# A nanobody against a HicA family toxin

A leucine on a helix of the target lies at the center of this binding site, flanked by alanines, with an acidic helix and a histidine-bearing loop nearby. The target is a type II toxin-antitoxin system HicA family toxin from Sphingomonas, and the binder is a nanobody. None of these binders has been made or assayed, so every structure and every effect on binding is a prediction.

Target sequence: MTRIAKLYAAVLANPKTAITFAEFERLLRATGFVLVRIKGSHRHYDVPQVFTVLPDGKAVKVYLVRRFLEIVDEHGLHVEI

Starting nanobody: QVQLQESGGGLVQAGGSLRLSCAASRSLSSKTFMNWYRQPPGMQRELVATIGSRDRTSYADSVKGRFTISRDRARNTVYLQMNSLKPEDTGVYYCNALRLRIRSDNDPNYWGQGTQVTVSS

Predicted structure:
Amino acid sequence: MTRIAKLYAAVLANPKTAITFAEFERLLRATGFVLVRIKGSHRHYDVPQVFTVLPDGKAVKVYLVRRFLEIVDEHGLHVEI
Amino acid sequence: QVQLQESGGGLVQAGGSLRLSCAASRSLSSKTFMNWYRQPPGMQRELVATIGSRDRTSYADSVKGRFTISRDRARNTVYLQMNSLKPEDTGVYYCNALRLRIRSDNDPNYWGQGTQVTVSS
Repeated sequence: MTRIAKLYAAVLANPKTAITFAEFERLLRATGFVLVRIKGSHRHYDVPQVFTVLPDGKAVKVYLVRRFLEIVDEHGLHVEI
Repeated sequence: QVQLQESGGGLVQAGGSLRLSCAASRSLSSKTFMNWYRQPPGMQRELVATIGSRDRTSYADSVKGRFTISRDRARNTVYLQMNSLKPEDTGVYYCNALRLRIRSDNDPNYWGQGTQVTVSS
């Protein structure tokens, strides 16, 4: 099972699962999000829709993980598991 | 609160089939992932299949072509049809529901207690 598949399985099981911001960005890129702009700590992704994320120290806040999962569901994004 | 109850596990010969059911105690919102995980003996729990709110499905490579996840919204039930079972499919199978939208601080994540599947050679 790939690192991405493990990350996705973990956040799907519990969005409160501790993952690093770097891991979260890998998950975004693996599902097709494209980083289009960095402004300060903010990372602006696009495709399929605008999604702005930022780190919480080395971590990521749960609401961003949940929003990612909502976008995956709404747009039918493919995640290799 | 929502309770999930798995059923349909048991002992089956390799090559056989089982259908697992996961009944929810009440209707879940339309914005809910329903998932099947399994835990093989002595191993970590792994994601097997997922069905999103628009019925898009995904499967682990190890079960593609053999397992099918489906849901019956009227019965608040999700199924896992398991065909061509192999000894390596042996484990405890867990149903999981992740609600994507909640109004309050409610826990969006529900787990069943699991059902044992044993595939003998």

Residues are numbered sequentially along each chain, without an antibody numbering scheme. The central leucine is target Leu12, and at the start binder Phe33, Asn35, Leu47 and Leu98 gather around it. Binder Ser53 and Arg54 hydrogen-bond to target Asp73 and the backbone of Glu74, respectively. Each variant is built on the best design so far and compared with it.

## CDR3 and the acidic helix

D107S ranks far worse, so the starting design stays. Binder Asp107, in CDR3, has no lasting contact with the target, yet with serine there the complex cannot be modelled reliably. The contacts do not explain this, though the aspartate may help shape its own loop.

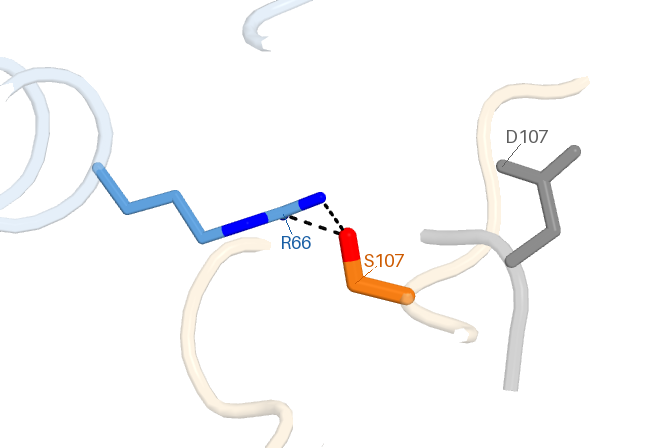
D107S near target Arg66, with the old side chain in gray, the new one in orange and target residues in blue. Each close-up shows one of several predicted models, with close polar atoms joined by dashes; some don't hold up in repeat predictions, and the text doesn't count them.

L100I also ranks far lower and is set aside. Binder Leu100 lies against target Leu69, Glu70 and Asp73, and the isoleucine variant has no dependable binding position. The two side chains are isomers, but isoleucine branches next to the backbone, which may fit less well against this helix.

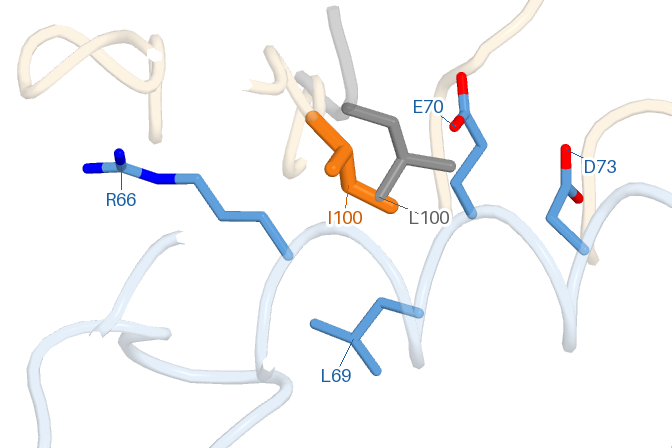
L100I beside target Arg66, Leu69, Glu70 and Asp73.

## Around the central leucine and its neighbors

With F33I+G52V, the design ranks far worse, and neither replacement is kept. The ring of Phe33, in CDR1, spans target Leu12, Leu69 and Asp73, while Gly52, in CDR2, only grazes Asp73. The variant's placement is uncertain. Isoleucine may cover less of this surface, or valine may crowd a spot where glycine has no side chain, and the pair cannot tell us which.

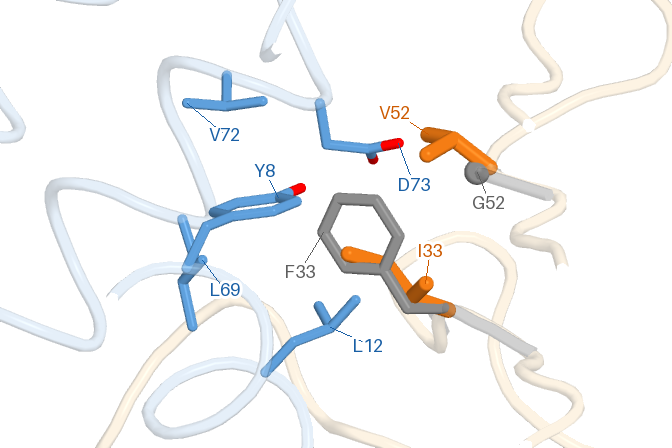
F33I+G52V laid onto the earlier design's pose, with target Tyr8, Leu12, Leu69, Val72 and Asp73.

N35H+R101K ranks far below the starting design and is dropped. Asn35, in CDR1, rests on target Leu12. Arg101, in CDR3, forms salt bridges with target Glu70 and Glu74, although it also sits near the positive Arg67. No trustworthy complex emerges for the variant. Lysine preserves the charge with a different geometry, and histidine adds bulk beside Leu12, so either could be responsible.

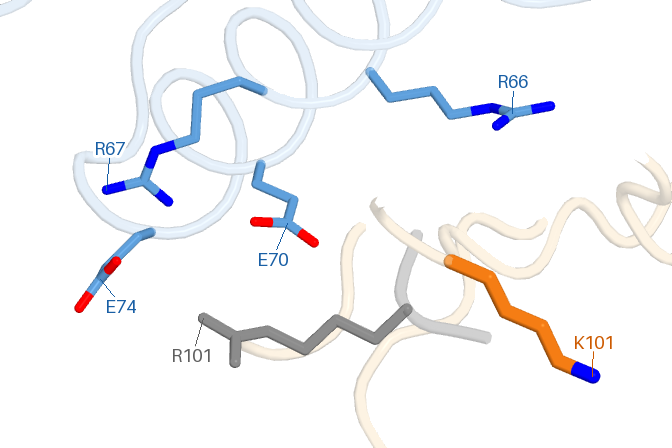
The R101K replacement with target Arg66, Arg67, Glu70 and Glu74.

For L100V the ranking is worse, though the fall is smaller than with isoleucine. The leucine's fit against target Leu69, Glu70 and Asp73 again gives way to an uncertain model, and Leu100 stays. Valine and isoleucine share an early branch, suggesting that shape matters here as well as hydrophobicity.

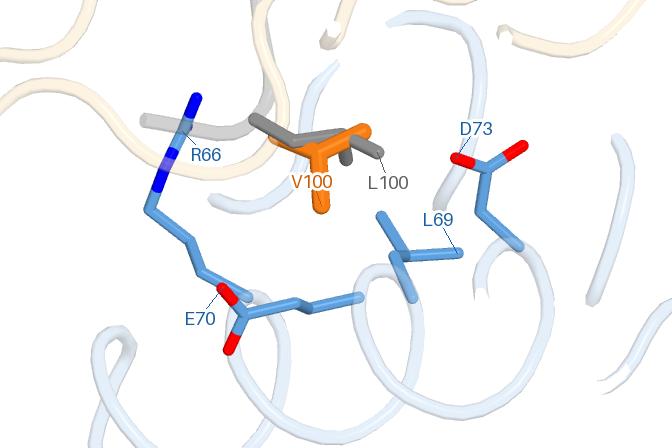
L100V beside target Arg66, Leu69, Glu70 and Asp73.

Exchanging isomers at two CDR3 positions, L98I+I102L, ranks far worse and is not retained. Binder Leu98 contacts target Leu12 and Pro15, whereas Ile102 only brushes Arg66. The variant cannot be placed with confidence. Position 98 is the likelier cause because it is more involved in the interface, but that is an inference.

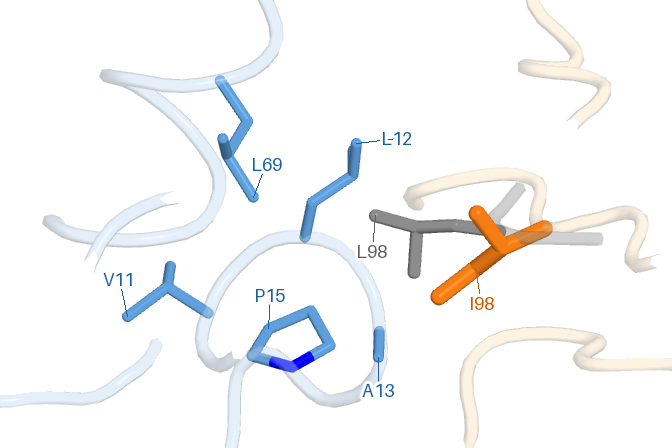
The L98I replacement with target Val11, Leu12, Ala13, Pro15 and Leu69.

T50M+S58F ranks far lower, leaving the starting design in place. In CDR2, Thr50 lightly touches target Leu12 and Ile81, and Ser58 sits against Ile81. Larger nonpolar side chains can fill gaps beside such residues, but this pair yields no convincing arrangement. There may be too little room for one or both.

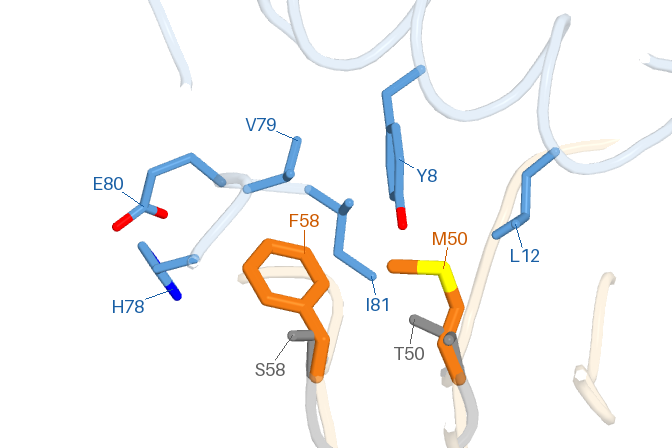
T50M+S58F laid onto the earlier design's pose, with target Tyr8, Leu12, His78, Val79, Glu80 and Ile81.

N35D+L98I ranks far worse and is discarded. Both original binder residues touch target Leu12, with Leu98 also reaching Pro15, and the variant's binding position is unresolved. Aspartate would put a charge against a hydrocarbon surface, which is usually costly. L98I has now appeared in two poorly ranked pairs, but neither isolates its effect.

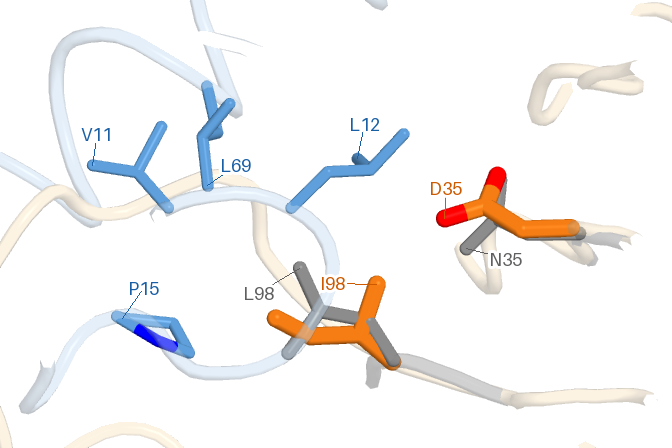
N35D+L98I laid onto the earlier design's pose, with target Val11, Leu12, Pro15 and Leu69.

## CDR2 and the target's C-terminal loop

R56A ranks better and becomes the best design so far. Binder Arg56 lies along target Gly76 and His78, hydrogen-bonding to the backbone of the first and to the histidine. Alanine keeps only the packing on Gly76. Meanwhile, binder Ser58 gains hydrogen bonds to His78 and the backbone of Val79, and Phe33 reaches target Val72.

Removing the long, charged arginine may let neighboring residues settle against the target. A side chain that makes hydrogen bonds is not necessarily the best occupant of its position.

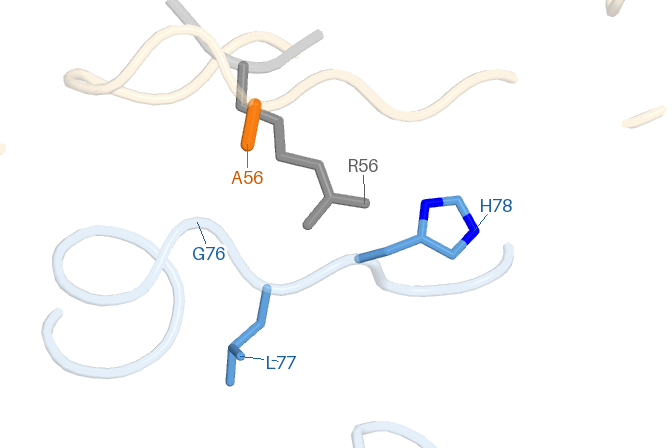
R56A beside target Gly76, Leu77 and His78.

Y59G ranks about the same and is not carried forward. Tyr59, in CDR2, makes only glancing contact with target Ile81, and so does glycine. The ring appears to contribute little to predicted binding, although it could still matter to the nanobody's fold.

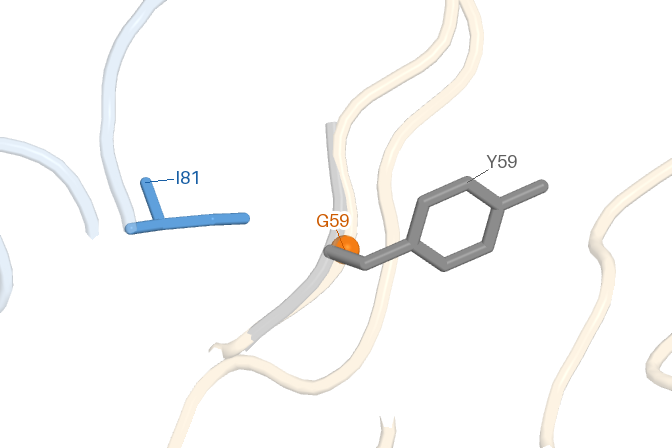
Y59G beside target Ile81.

## Target Arg66 and His78

S104W leaves the ranking essentially unchanged, so Ser104 stays. In the best design so far, this CDR3 residue hydrogen-bonds to target Arg66 through its backbone, and tryptophan does likewise. A backbone bond can survive a very different side chain.

Elsewhere, binder Asp107 gains contact with Arg66, and the hydrogen bond to target His78 passes from Ser58 to the backbone of Thr57. Binder Asp61 loses a backbone bond to target Ile81. These shifts may roughly cancel.

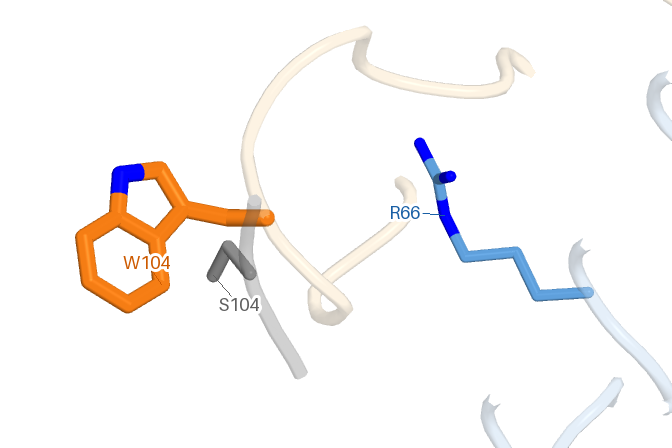
S104W beside target Arg66.

S58N+N106T ranks higher, and both replacements are carried forward. Like serine, Asn58 hydrogen-bonds to target His78 and the backbone of Val79 while resting on Ile81. CDR3 position 106 has no persistent target contact before or after. Binder Glu46 now touches target Met1, and binder Lys64 loses its salt bridge to Glu80.

The contacts offer no clear reason for the gain. An amide suits the polar groups of this target loop, but neither replacement can be credited alone.

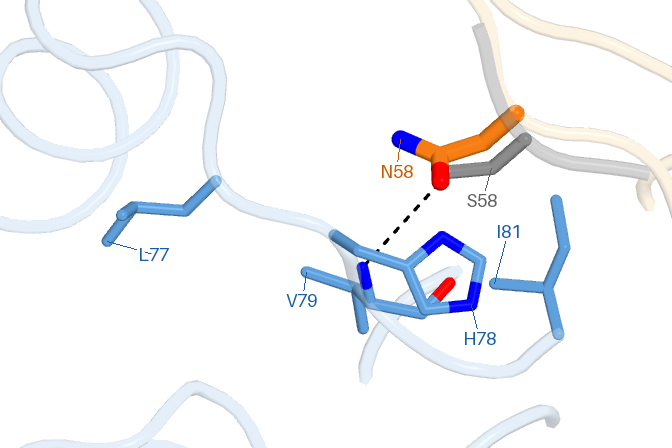
The S58N replacement with target Leu77, His78, Val79 and Ile81.

R101N+I102S ranks better and gives the new best design so far. By this stage, binder Arg101 has lost its initial salt bridges and merely skims target Arg66 and Glu70. Asn101 just grazes Arg66. Where Ile102 hardly met Arg66, Ser102 hydrogen-bonds to it through the backbone, and binder Pro108 gains packing on target Pro15.

Smaller, neutral, polar residues may let CDR3 lie more comfortably beside the target's arginine, though their separate effects are unknown. The role of Arg101 has also shifted since the start, so contacts need to be read afresh as a design changes.

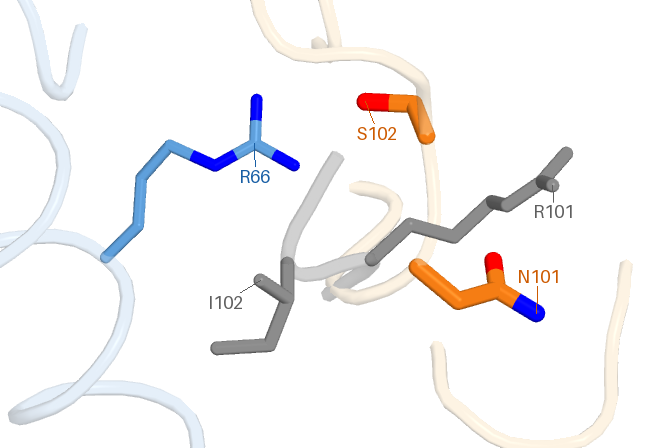
R101N+I102S beside target Arg66, with the old binder laid onto the new pose.

## The flanks of the acidic helix and the CDR3 loop

A56Y ranks about level with the best design so far and is not adopted. Tyrosine retains alanine's contact with target Gly76 and adds His75. Binder Leu47 also reaches target Tyr8, and Ala60 reaches Ile81, without a clear predicted benefit. Since a large ring is tolerated, size alone is unlikely to explain why alanine outranked arginine. Charge or flexibility may matter more.

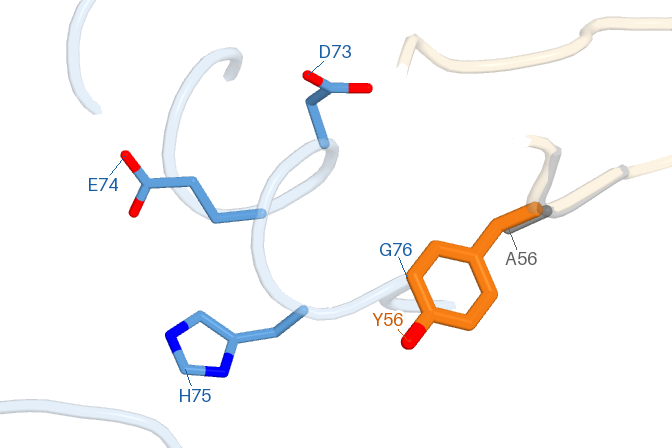
A56Y beside target Asp73, Glu74, His75 and Gly76.

A56Y+L100I ranks worse and is not kept. Tyr56 again covers target His75 and Gly76. Ile100 preserves leucine's contacts with Leu69 and Glu70 but trades Asp73 for Arg66. Binder Lys31 switches its salt bridge from target Glu74 to Glu70, and Ser102 gains packing on Arg66 and Arg67. In the framework, Tyr37 loses its hydrogen bonds to the backbone of target Ala9 and Ala13.

Because A56Y alone makes little difference, L100I is the probable cause, in agreement with the earlier variants at this position. Its shape may shift the binder enough to disturb distant bonds.

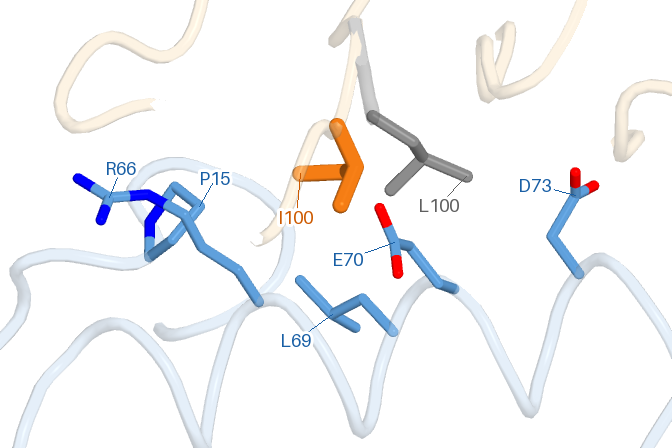
The L100I replacement with target Pro15, Arg66, Leu69, Glu70 and Asp73.

With D105G+D107S, the design ranks lower, and both aspartates stay. Neither CDR3 position holds a steady contact with the target before or after, but binder Pro108 loses its packing on target Pro15. Together with the result for D107S alone, this suggests an indirect role for Asp107, perhaps through loop shape or overall charge. The effect of D105G cannot be separated out.

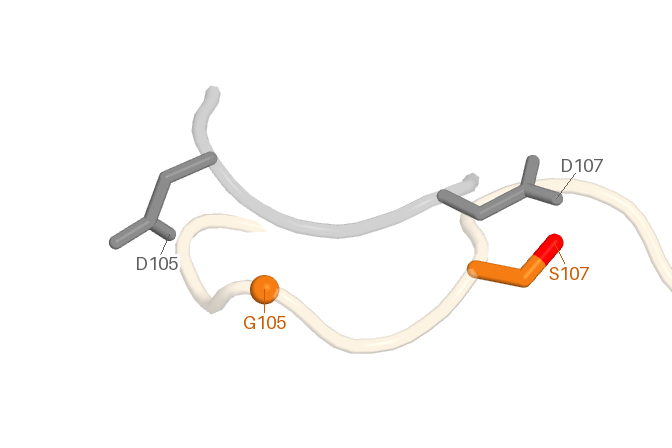
D105G+D107S, with no target residue close enough to be drawn.

## The whole interface

The best design overall carries R56A+S58N+R101N+I102S+N106T. It ranks far better than the start, and its interface is predicted with confidence.

Final nanobody: QVQLQESGGGLVQAGGSLRLSCAASRSLSSKTFMNWYRQPPGMQRELVATIGSRDATNYADSVKGRFTISRDRARNTVYLQMNSLKPEDTGVYYCNALRLNSRSDTDPNYWGQGTQVTVSS

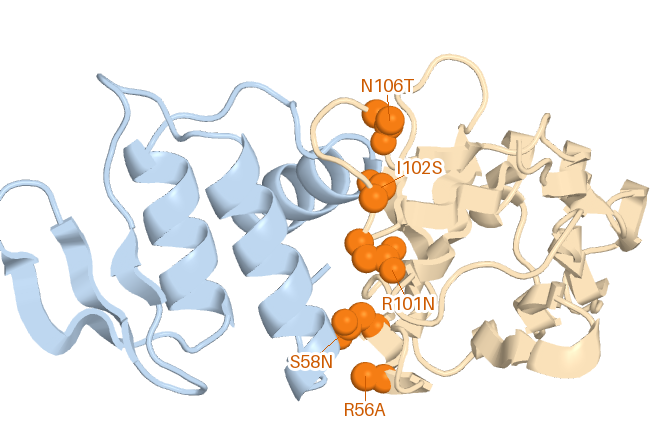
The whole final complex, with the target in pale blue, the binder in pale orange and side chains that differ from the start as orange spheres.

The predictions favor a closely fitted nonpolar center. Binder Phe33 covers target Leu12, Val72 and Asp73, Leu98 meets Leu12 and Pro15, and Leu100 lies along Leu69, Glu70 and Asp73. The evidence for a specific side chain is clearest for leucine at position 100. Binder Leu47, Pro108 and Trp111 extend the packing to target Ala9, Ile81, Pro15 and Ala13.

Polar groups surround this center. Binder Tyr37 and Asn109 hydrogen-bond to the backbone of the helix bearing target Leu12, while Lys31, Ser53 and Arg54 engage target Asp73 and Glu74. These positions were never varied, so their importance is inferred from the model. The favored design also has a modest polar side chain at 58 beside target His78, and neutral polar ones at 101 and 102 beside Arg66. Alanine and tyrosine serve about equally at 56.

The predictions argue against arginine at 56, isoleucine or valine at 100, and serine in place of Asp107. On the weaker evidence of paired replacements, they also discourage altering positions 33, 35 and 98 or adding bulk at 50, 52 and 58.